Fitting a helical minibinder to an HPt domain

The starting design is a minibinder of 92 residues that lays its second and third helices against a mostly helical face of its target, an HPt domain-containing protein from Pseudomonadota. All structures and outcomes here are computed, not measured, and real binding may differ.

The target: MSEPQNPGSPGATPPSAPAGLDAVALGRLRELDPDGRHGVLQRVLTAFETSLSRMLVQLAAEREGGNAAVVAGVAHTLKSSSASVGALELARACAEVEHRLRTGEPGSLGGDIERLTLAGESALATVRAMLRP

The starting binder: MSAEEETKELLEQIDKEFEELFEKLSSSENPKFAAYMYDAMKDSQKEYKARIKELPKKDEKERKKLIKQIKKNVKDHLDEFENAIDIVKEAE

Computed backbone of the complex, before any changes:
Amino acid sequence: MSEPQNPGSPGATPPSAPAGLDAVALGRLRELDPDGRHGVLQRVLTAFETSLSRMLVQLAAEREGGNAAVVAGVAHTLKSSSASVGALELARACAEVEHRLRTGEPGSLGGDIERLTLAGESALATVRAMLRP
Amino acid sequence: MSAEEETKELLEQIDKEFEELFEKLSSSENPKFAAYMYDAMKDSQKEYKARIKELPKKDEKERKKLIKQIKKNVKDHLDEFENAIDIVKEAE
């Protein structure tokens, strides 16, 4: 079994933050409003944009001597909503940060905040581009 | 009020709030959405209750701080669940 690697493919970066949202998740949202008549996809993405923007502000406030309970709360809340819209890297980051904080594994709260912030900012940019192309 | 009594009241309050939202979800005409939302809401309910059950182990000052944070998180998260349910039901 050979890996399908394109020799000489220039500058392809593995998606740590995919350019689009996951097609399967978007498909599930589209099934809720198949002809787009009720604007379900746009309304769900708008709600996610609003929630994500607020939580990025909350994370920024915790960068200096932050509160782990606040960070865990953000990770928990964003985990399900990011999965719903197909922001899968953010959902994975949320699940992993939530797990680390719940289990008490040694780690850096600052590193958790940075990871969530980077994944969150990438997801936010993607959603905004979709909402205002 | 004792830590145990305060914890019991908060658990009951949260169960009531989630139950009201589960009832709203039960009228959805989309079974895939309802199943997905039910699972997300149950996961969230379990997580908040687990955090609340640890409160009697905290000293009074930390416990009161955590209660305020948990209540805020629950309110915000329930509002987001309800908004999603409303969006989908309006499209049904």

On the binder's second helix, F33 rests on target L32, Y36 hydrogen bonds to target S80 and S84, D43 pairs with target K79, and S44, E47 and Y48 gather around target H76. On the third, D76 and E80 form salt bridges with target R54, I87 lies against target V40, R43 and V44, and E90 pairs with R43. Each step makes replacements in the current lead, the best binder so far.

Y48→W, R51→T and H77→N together leave the design a much weaker binder in the prediction. The tryptophan keeps target H76 and adds G73, and position 51 remains peripheral, but N77 touches only target T77, where the histidine also met H76. Binder D43 and E80 lose their salt bridges and Y36 its bond to target S80, so the disturbance spreads beyond the replaced residues.

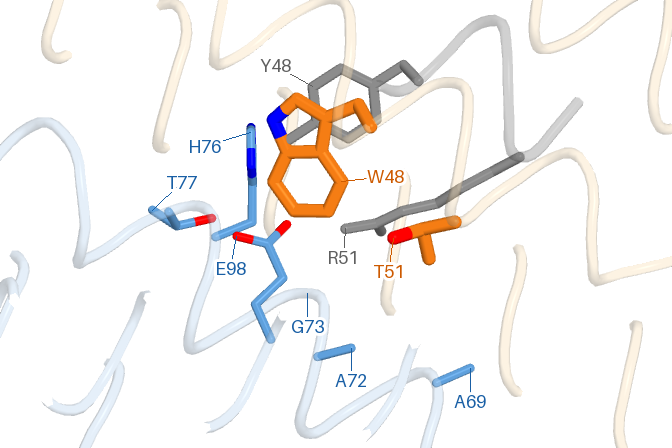
Y48→W and R51→T near target A69, G73 and H76, with old side chains in gray, new ones in orange and target residues in blue. Throughout, dashed lines are the polar contacts of just the one model drawn; the discussion ignores those that don't recur across predictions.

For the binder carrying H77→N, N83→D and E90→D, predicted association is strongly disfavored relative to the current lead. No reliable bound arrangement emerges, so the new contacts are unknown. Removing the ring beside target H76 and T77 and shortening the acid that reaches target R43 may both contribute.

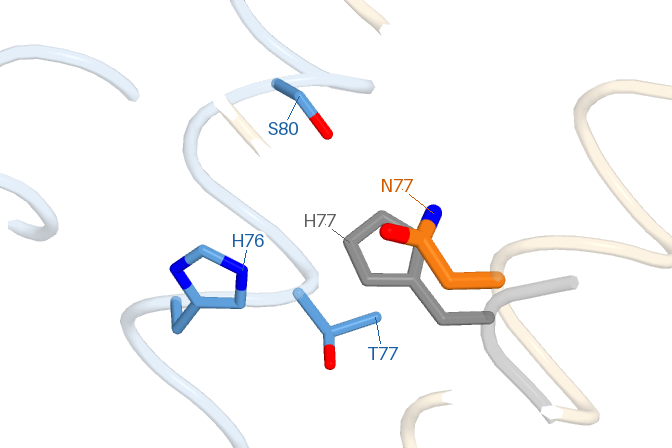
H77→N beside target H76, T77 and S80.

When it comes to E47→S, E80→K and A91→R, modelled binding gets far worse, and the binder cannot be placed with confidence. The lead's E47 and E80 pair with target R102 and R54, while A91 touches target H38. All three replacements make the binder more positive, which plausibly suits this arginine-bearing surface poorly.

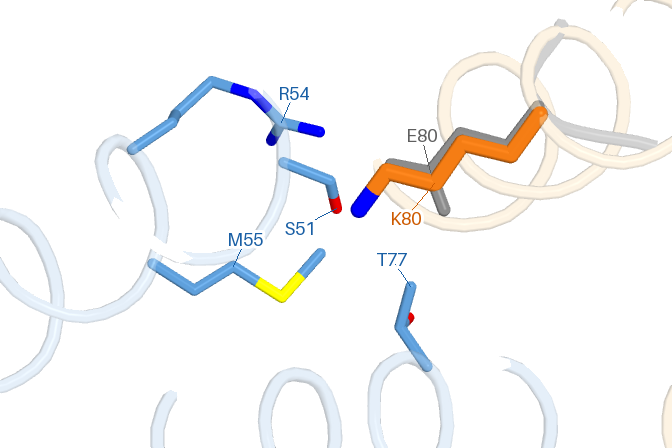
E80→K, laid onto the lead's pose, near target S51, R54 and M55.

When D43→E, R63→V and E80→Q are introduced into the current lead, binding is predicted to weaken. E43 keeps the charge of aspartate yet loses the salt bridge to target K79, suggesting that length matters there. Q80 still hydrogen bonds to target S51 but gives up R54, and position 63 makes no lasting contact in either form. A new bond from binder Y48 to target T77 does not make up the difference.

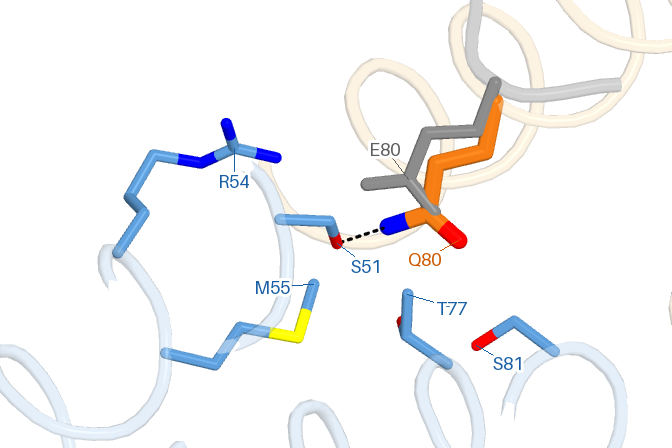
E80→Q with target S51, R54 and T77.

D43→F, N73→F and E80→G make for a far weaker predicted binder, with no trustworthy placement on the target. The acids facing target K79 and R54 are gone, and a bulky ring replaces an asparagine that only grazes target G73. Glycine may also loosen the helix, though these effects cannot be separated.

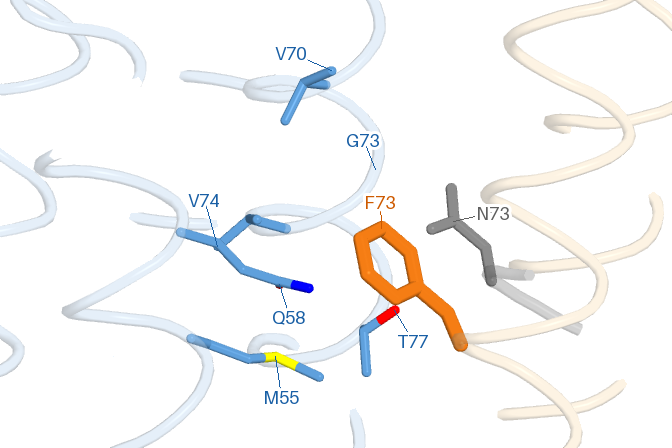
N73→F near target V70, G73 and V74.

With R51→Y, I87→E and E90→R, computed association is less favorable than for the current lead. The binder shifts, and Y51 meets target R102. E87 takes over the salt bridge to target R43, which R90 hardly reaches, but abandons the nonpolar V40 and V44. Binder D43 also parts from target K79. The new ion pair seems a poor trade for what is lost.

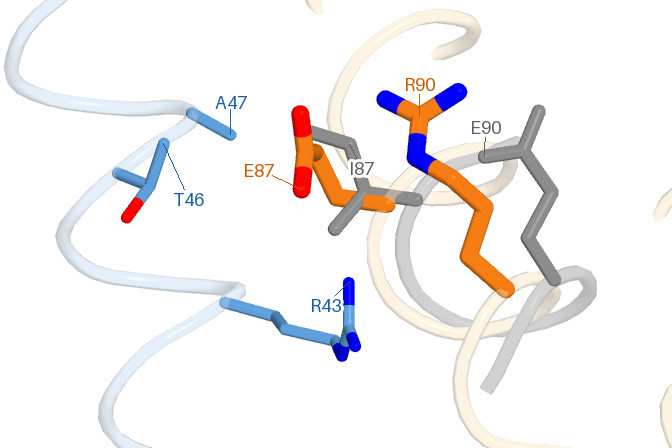
I87→E and E90→R near target R43 and A47, with the old binder laid onto the new pose.

As for F33→W alone, predicted binding gets better. Both rings rest on target L32, and the larger indole probably covers that leucine more fully. Nearby, the hydrogen bond from binder Y36 to target S84 moves to that residue's backbone. This variant becomes the current lead.

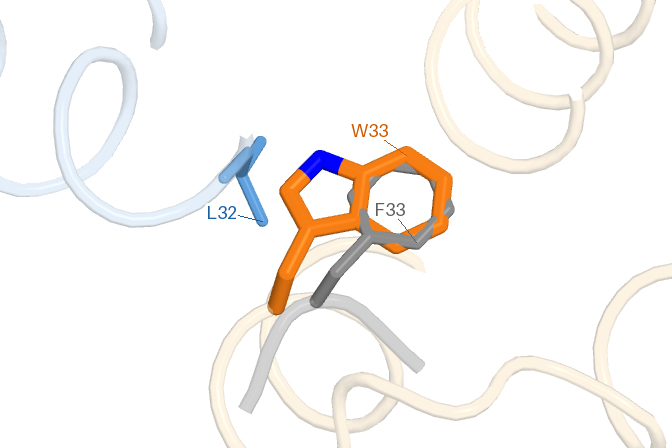
F33→W against target L32.

Once S44→Y, I87→E and E90→S enter the current lead, expected binding is greatly weakened, and the complex has no dependable geometry. Tyrosine may be too large for the spot where serine bonds to target H76. Meanwhile, a charge replaces the isoleucine covering target V40 and V44, and target R43 loses its original partner.

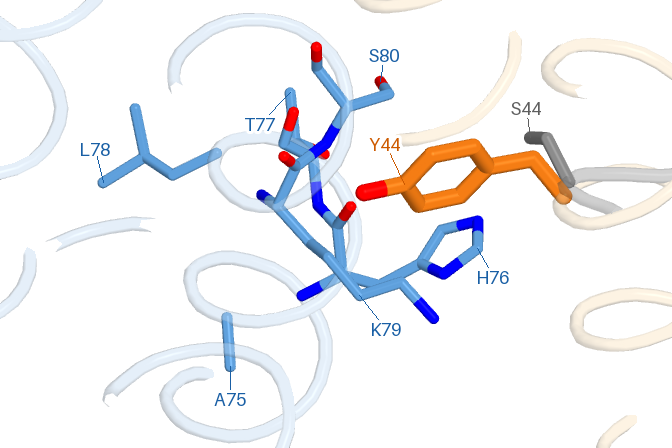
S44→Y, laid onto the lead's pose, near target H76, K79 and S80.

A40→Y, R51→V and A91→T leave a much weaker binder by prediction. Y40 reaches target S80 and A83, where alanine made little contact, and T91 stays on target H38. However, V51 drops the salt bridge that R51 makes to target E98 in this lead, and binder D43 loses target K79. The added bulk may disturb neighboring polar contacts.

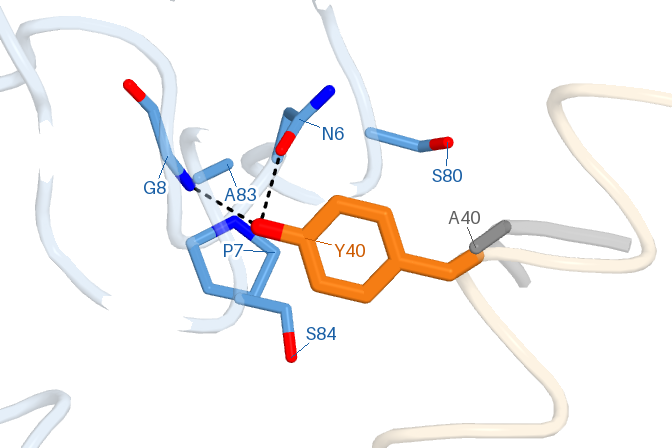
A40→Y beside target S80, A83 and S84.

For the binder carrying E47→K, Y48→M and F81→Q, modelled association is disfavored relative to the current lead. K47 gives up target H76 and R102 and sits near the like charge of target K79, a plausible penalty. M48 still touches target H76, and position 81 only brushes target S80 either way. Binder Y36 also slips off target S84.

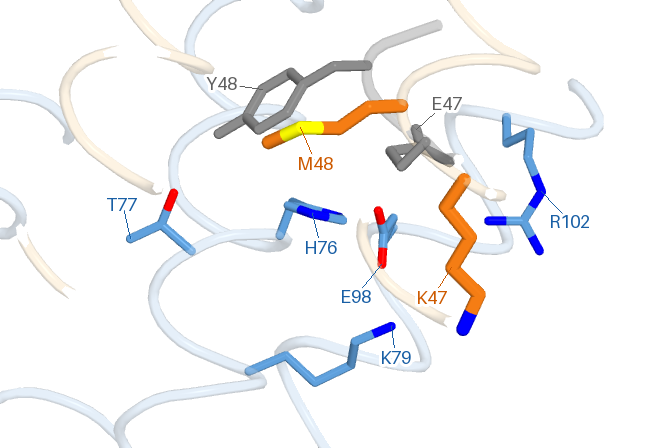
E47→K and Y48→M among target H76, K79, E98 and R102.

With F81→L, I87→E and A91→E, computed binding gets much worse, and no convincing complex forms. F81 has little contact to lose, but I87 and A91 sit against target V40, V44 and H38. Glutamates there would probably have to shed water against a largely uncharged patch, even with target R43 nearby.

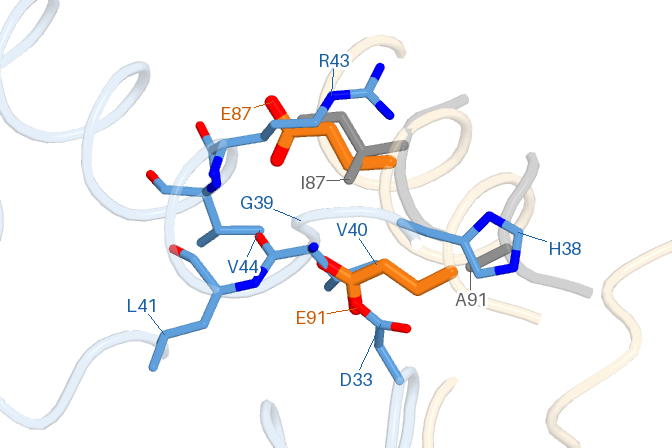
I87→E and A91→E, laid onto the lead's pose, near target H38, V40, R43 and V44.

When S44→T alone is introduced, predicted binding is sharply weakened. Threonine touches and hydrogen bonds to target H76 just as serine does, so the contacts do not explain the drop. The extra methyl group might crowd the site or suit the helix less well.

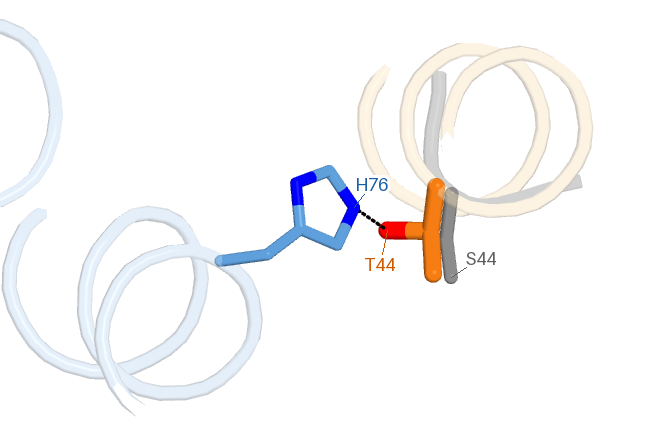
S44→T beside target H76.

K32→R leaves the design about as good a binder in the prediction. Arginine forms a salt bridge with target E31, whereas lysine has no stable partner. An ion pair at the rim may gain little over contact with water, and the lead keeps K32.

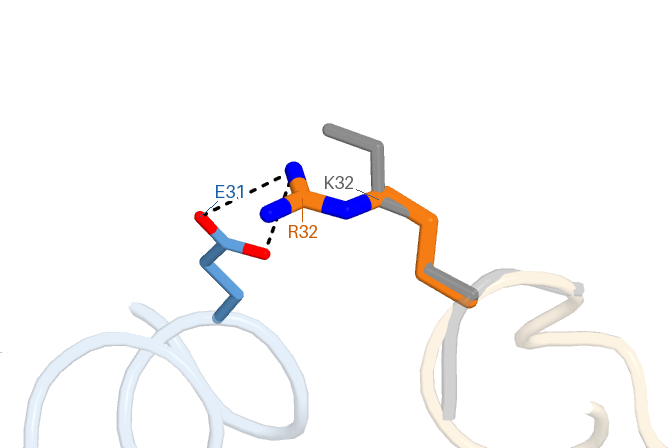
K32→R beside target E31.

For the variant with R51→Y, Q69→V and E90→I, association is expected to be far less favorable than for the current lead. V69 keeps target V70 and adds A69. But the salt bridge to target E98 becomes a hydrogen bond from Y51, I90 merely leans on target R43, and binder D43 loses target K79. The lost charge pairing likely outweighs the extra packing.

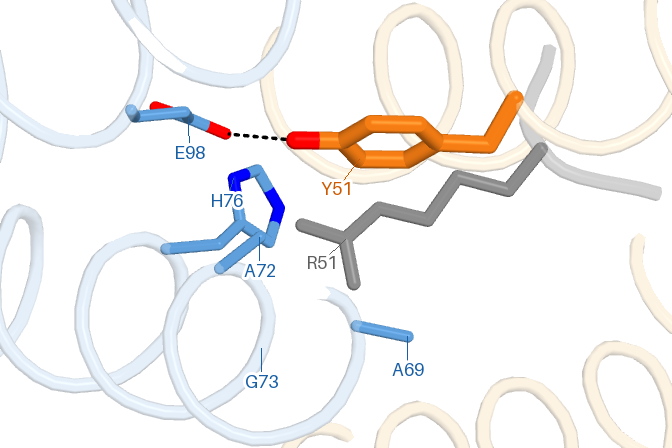
R51→Y near target A72, H76 and E98.

When it comes to Y36→F, E47→F and N73→I, modelled binding gets better. F47 spreads across target A72, G73, H76 and E98, sacrificing the salt bridge to R102 but removing an acid from beside E98. F36 lies on target A83 and S84 without the tyrosine's hydrogen bond, and I73 has no settled contact. Position 47 offers an appealing explanation, but its effect is not isolated. All three pass into the current lead.

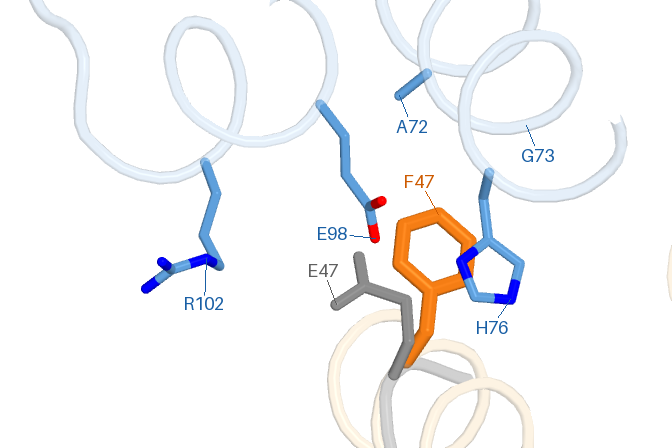
E47→F with target A72, G73, H76, E98 and R102.

Introducing W33→M, I87→T and E90→L greatly weakens predicted binding. M33 lets go of target L32, T87 hydrogen bonds to target R43 but loses V44, and L90 touches target H38 instead of pairing with R43. Binder N30 and F36 lose contacts too, while new ones appear around target E62 and N67, as though one end of the interface were lifting.

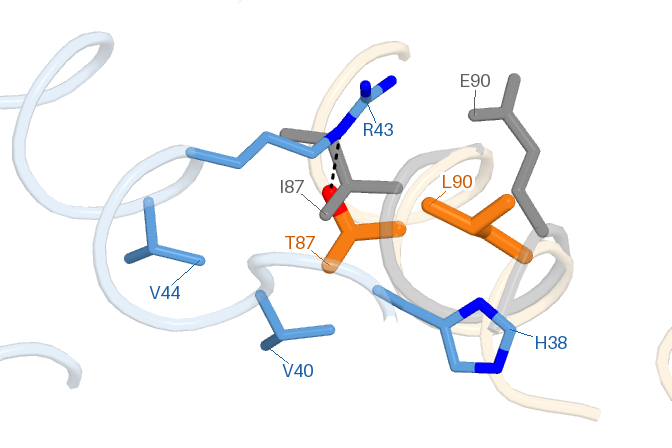
I87→T and E90→L near target H38, V40, R43 and V44.

H77→L alone leaves a weaker predicted binder. Leucine still rests on target T77, but binder Y48 loses its contact with target H76. The histidine's flat shape or polarity apparently supplies something that a plain hydrophobic side chain does not.

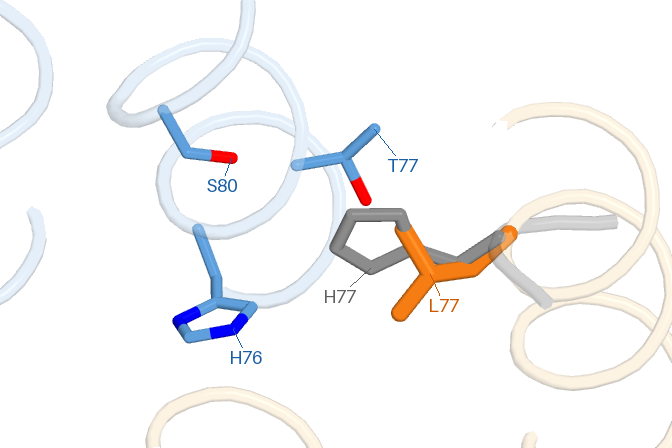
H77→L beside target H76, T77 and S80.

For the binder carrying W33→S, H77→S and E80→T, computed association is strongly disfavored relative to the current lead. The smaller side chains only skim their respective target partners, L32, T77 and S51, and the bridge from position 80 to target R54 disappears. Gains around target Q58, E62 and N67 seem unable to offset so much lost coverage.

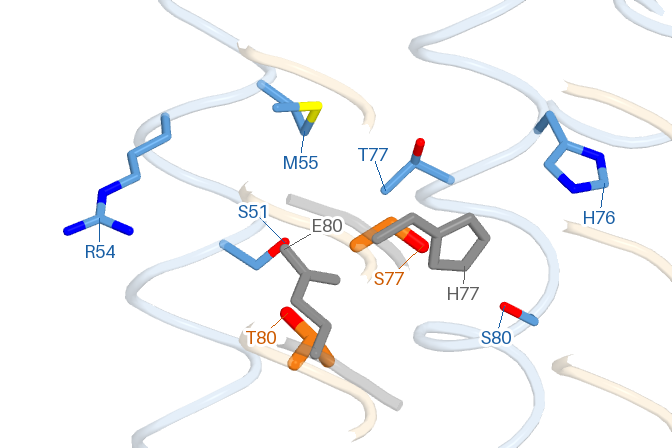
E80→T and H77→S near target S51, R54 and T77.

With Y48→W, E80→F and A84→L, predicted binding gets better. F80 exchanges polar contacts with target S51 and R54 for a seat against A47, F48, S81 and S84, while binder D76 picks up a hydrogen bond to S51 and still pairs with R54. L84 reaches target V44, which alanine did not, and W48 rests on target G73 where tyrosine met H76. Broader nonpolar burial, with the polar partners still satisfied, is a likely reason, though no single replacement can take the credit. All three are kept.

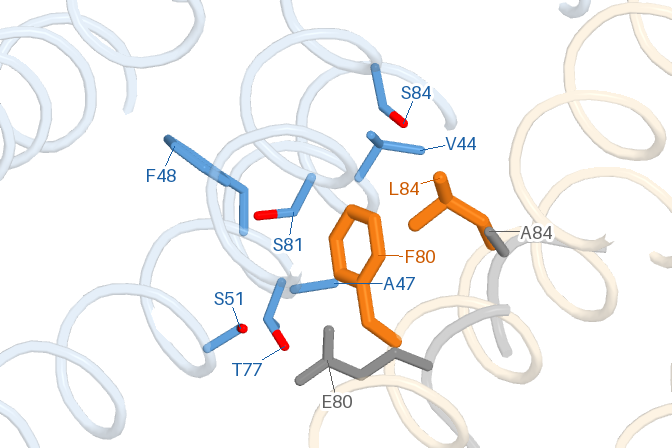
E80→F and A84→L among target V44, A47, F48, S81 and S84.

That variant is the best design overall, carrying F33→W, Y36→F, E47→F, Y48→W, N73→I, E80→F and A84→L. It is predicted to bind far better than the starting design, and its interface is modelled with confidence.

Its sequence: MSAEEETKELLEQIDKEFEELFEKLSSSENPKWAAFMYDAMKDSQKFWKARIKELPKKDEKERKKLIKQIKKIVKDHLDFFENLIDIVKEAE

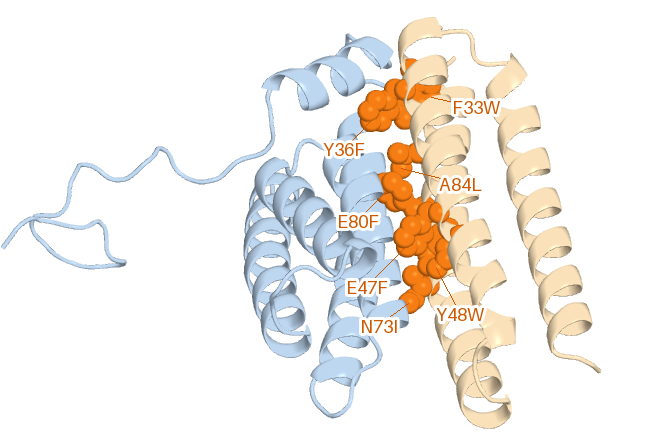
The whole final complex, with the target in pale blue, the binder in pale orange and side chains that differ from the start as orange spheres.

Against this target, the predictions favor broad nonpolar coverage around a few precise polar contacts. The clearest single gain is tryptophan at binder position 33, over target L32. Others are supported only in groups: phenylalanine at 36 on target S84, aromatic rings at 47 and 48 around target G73, phenylalanine at 80 against target A47 and F48, leucine at 84 on target V44, and isoleucine at 73, which ends up against target V70, G73 and V74.

The predictions also favor keeping the small serine at binder position 44 beside target H76 and the histidine at 77 beside target T77 and S80, since threonine and leucine, respectively, do harm on their own. With less direct evidence, they favor isoleucine at 87 over target V40 and V44, and the binder acids D43, D76 and E90 opposite target K79, R54 and R43. They argue against combinations that put polar residues at 87 or lysine at 47 or 80, or that shrink the side chains at 33, 77 and 80. An extra salt bridge at the rim brings no clear predicted benefit, and an existing one can be worth giving up where an aromatic ring finds a broad surface to cover.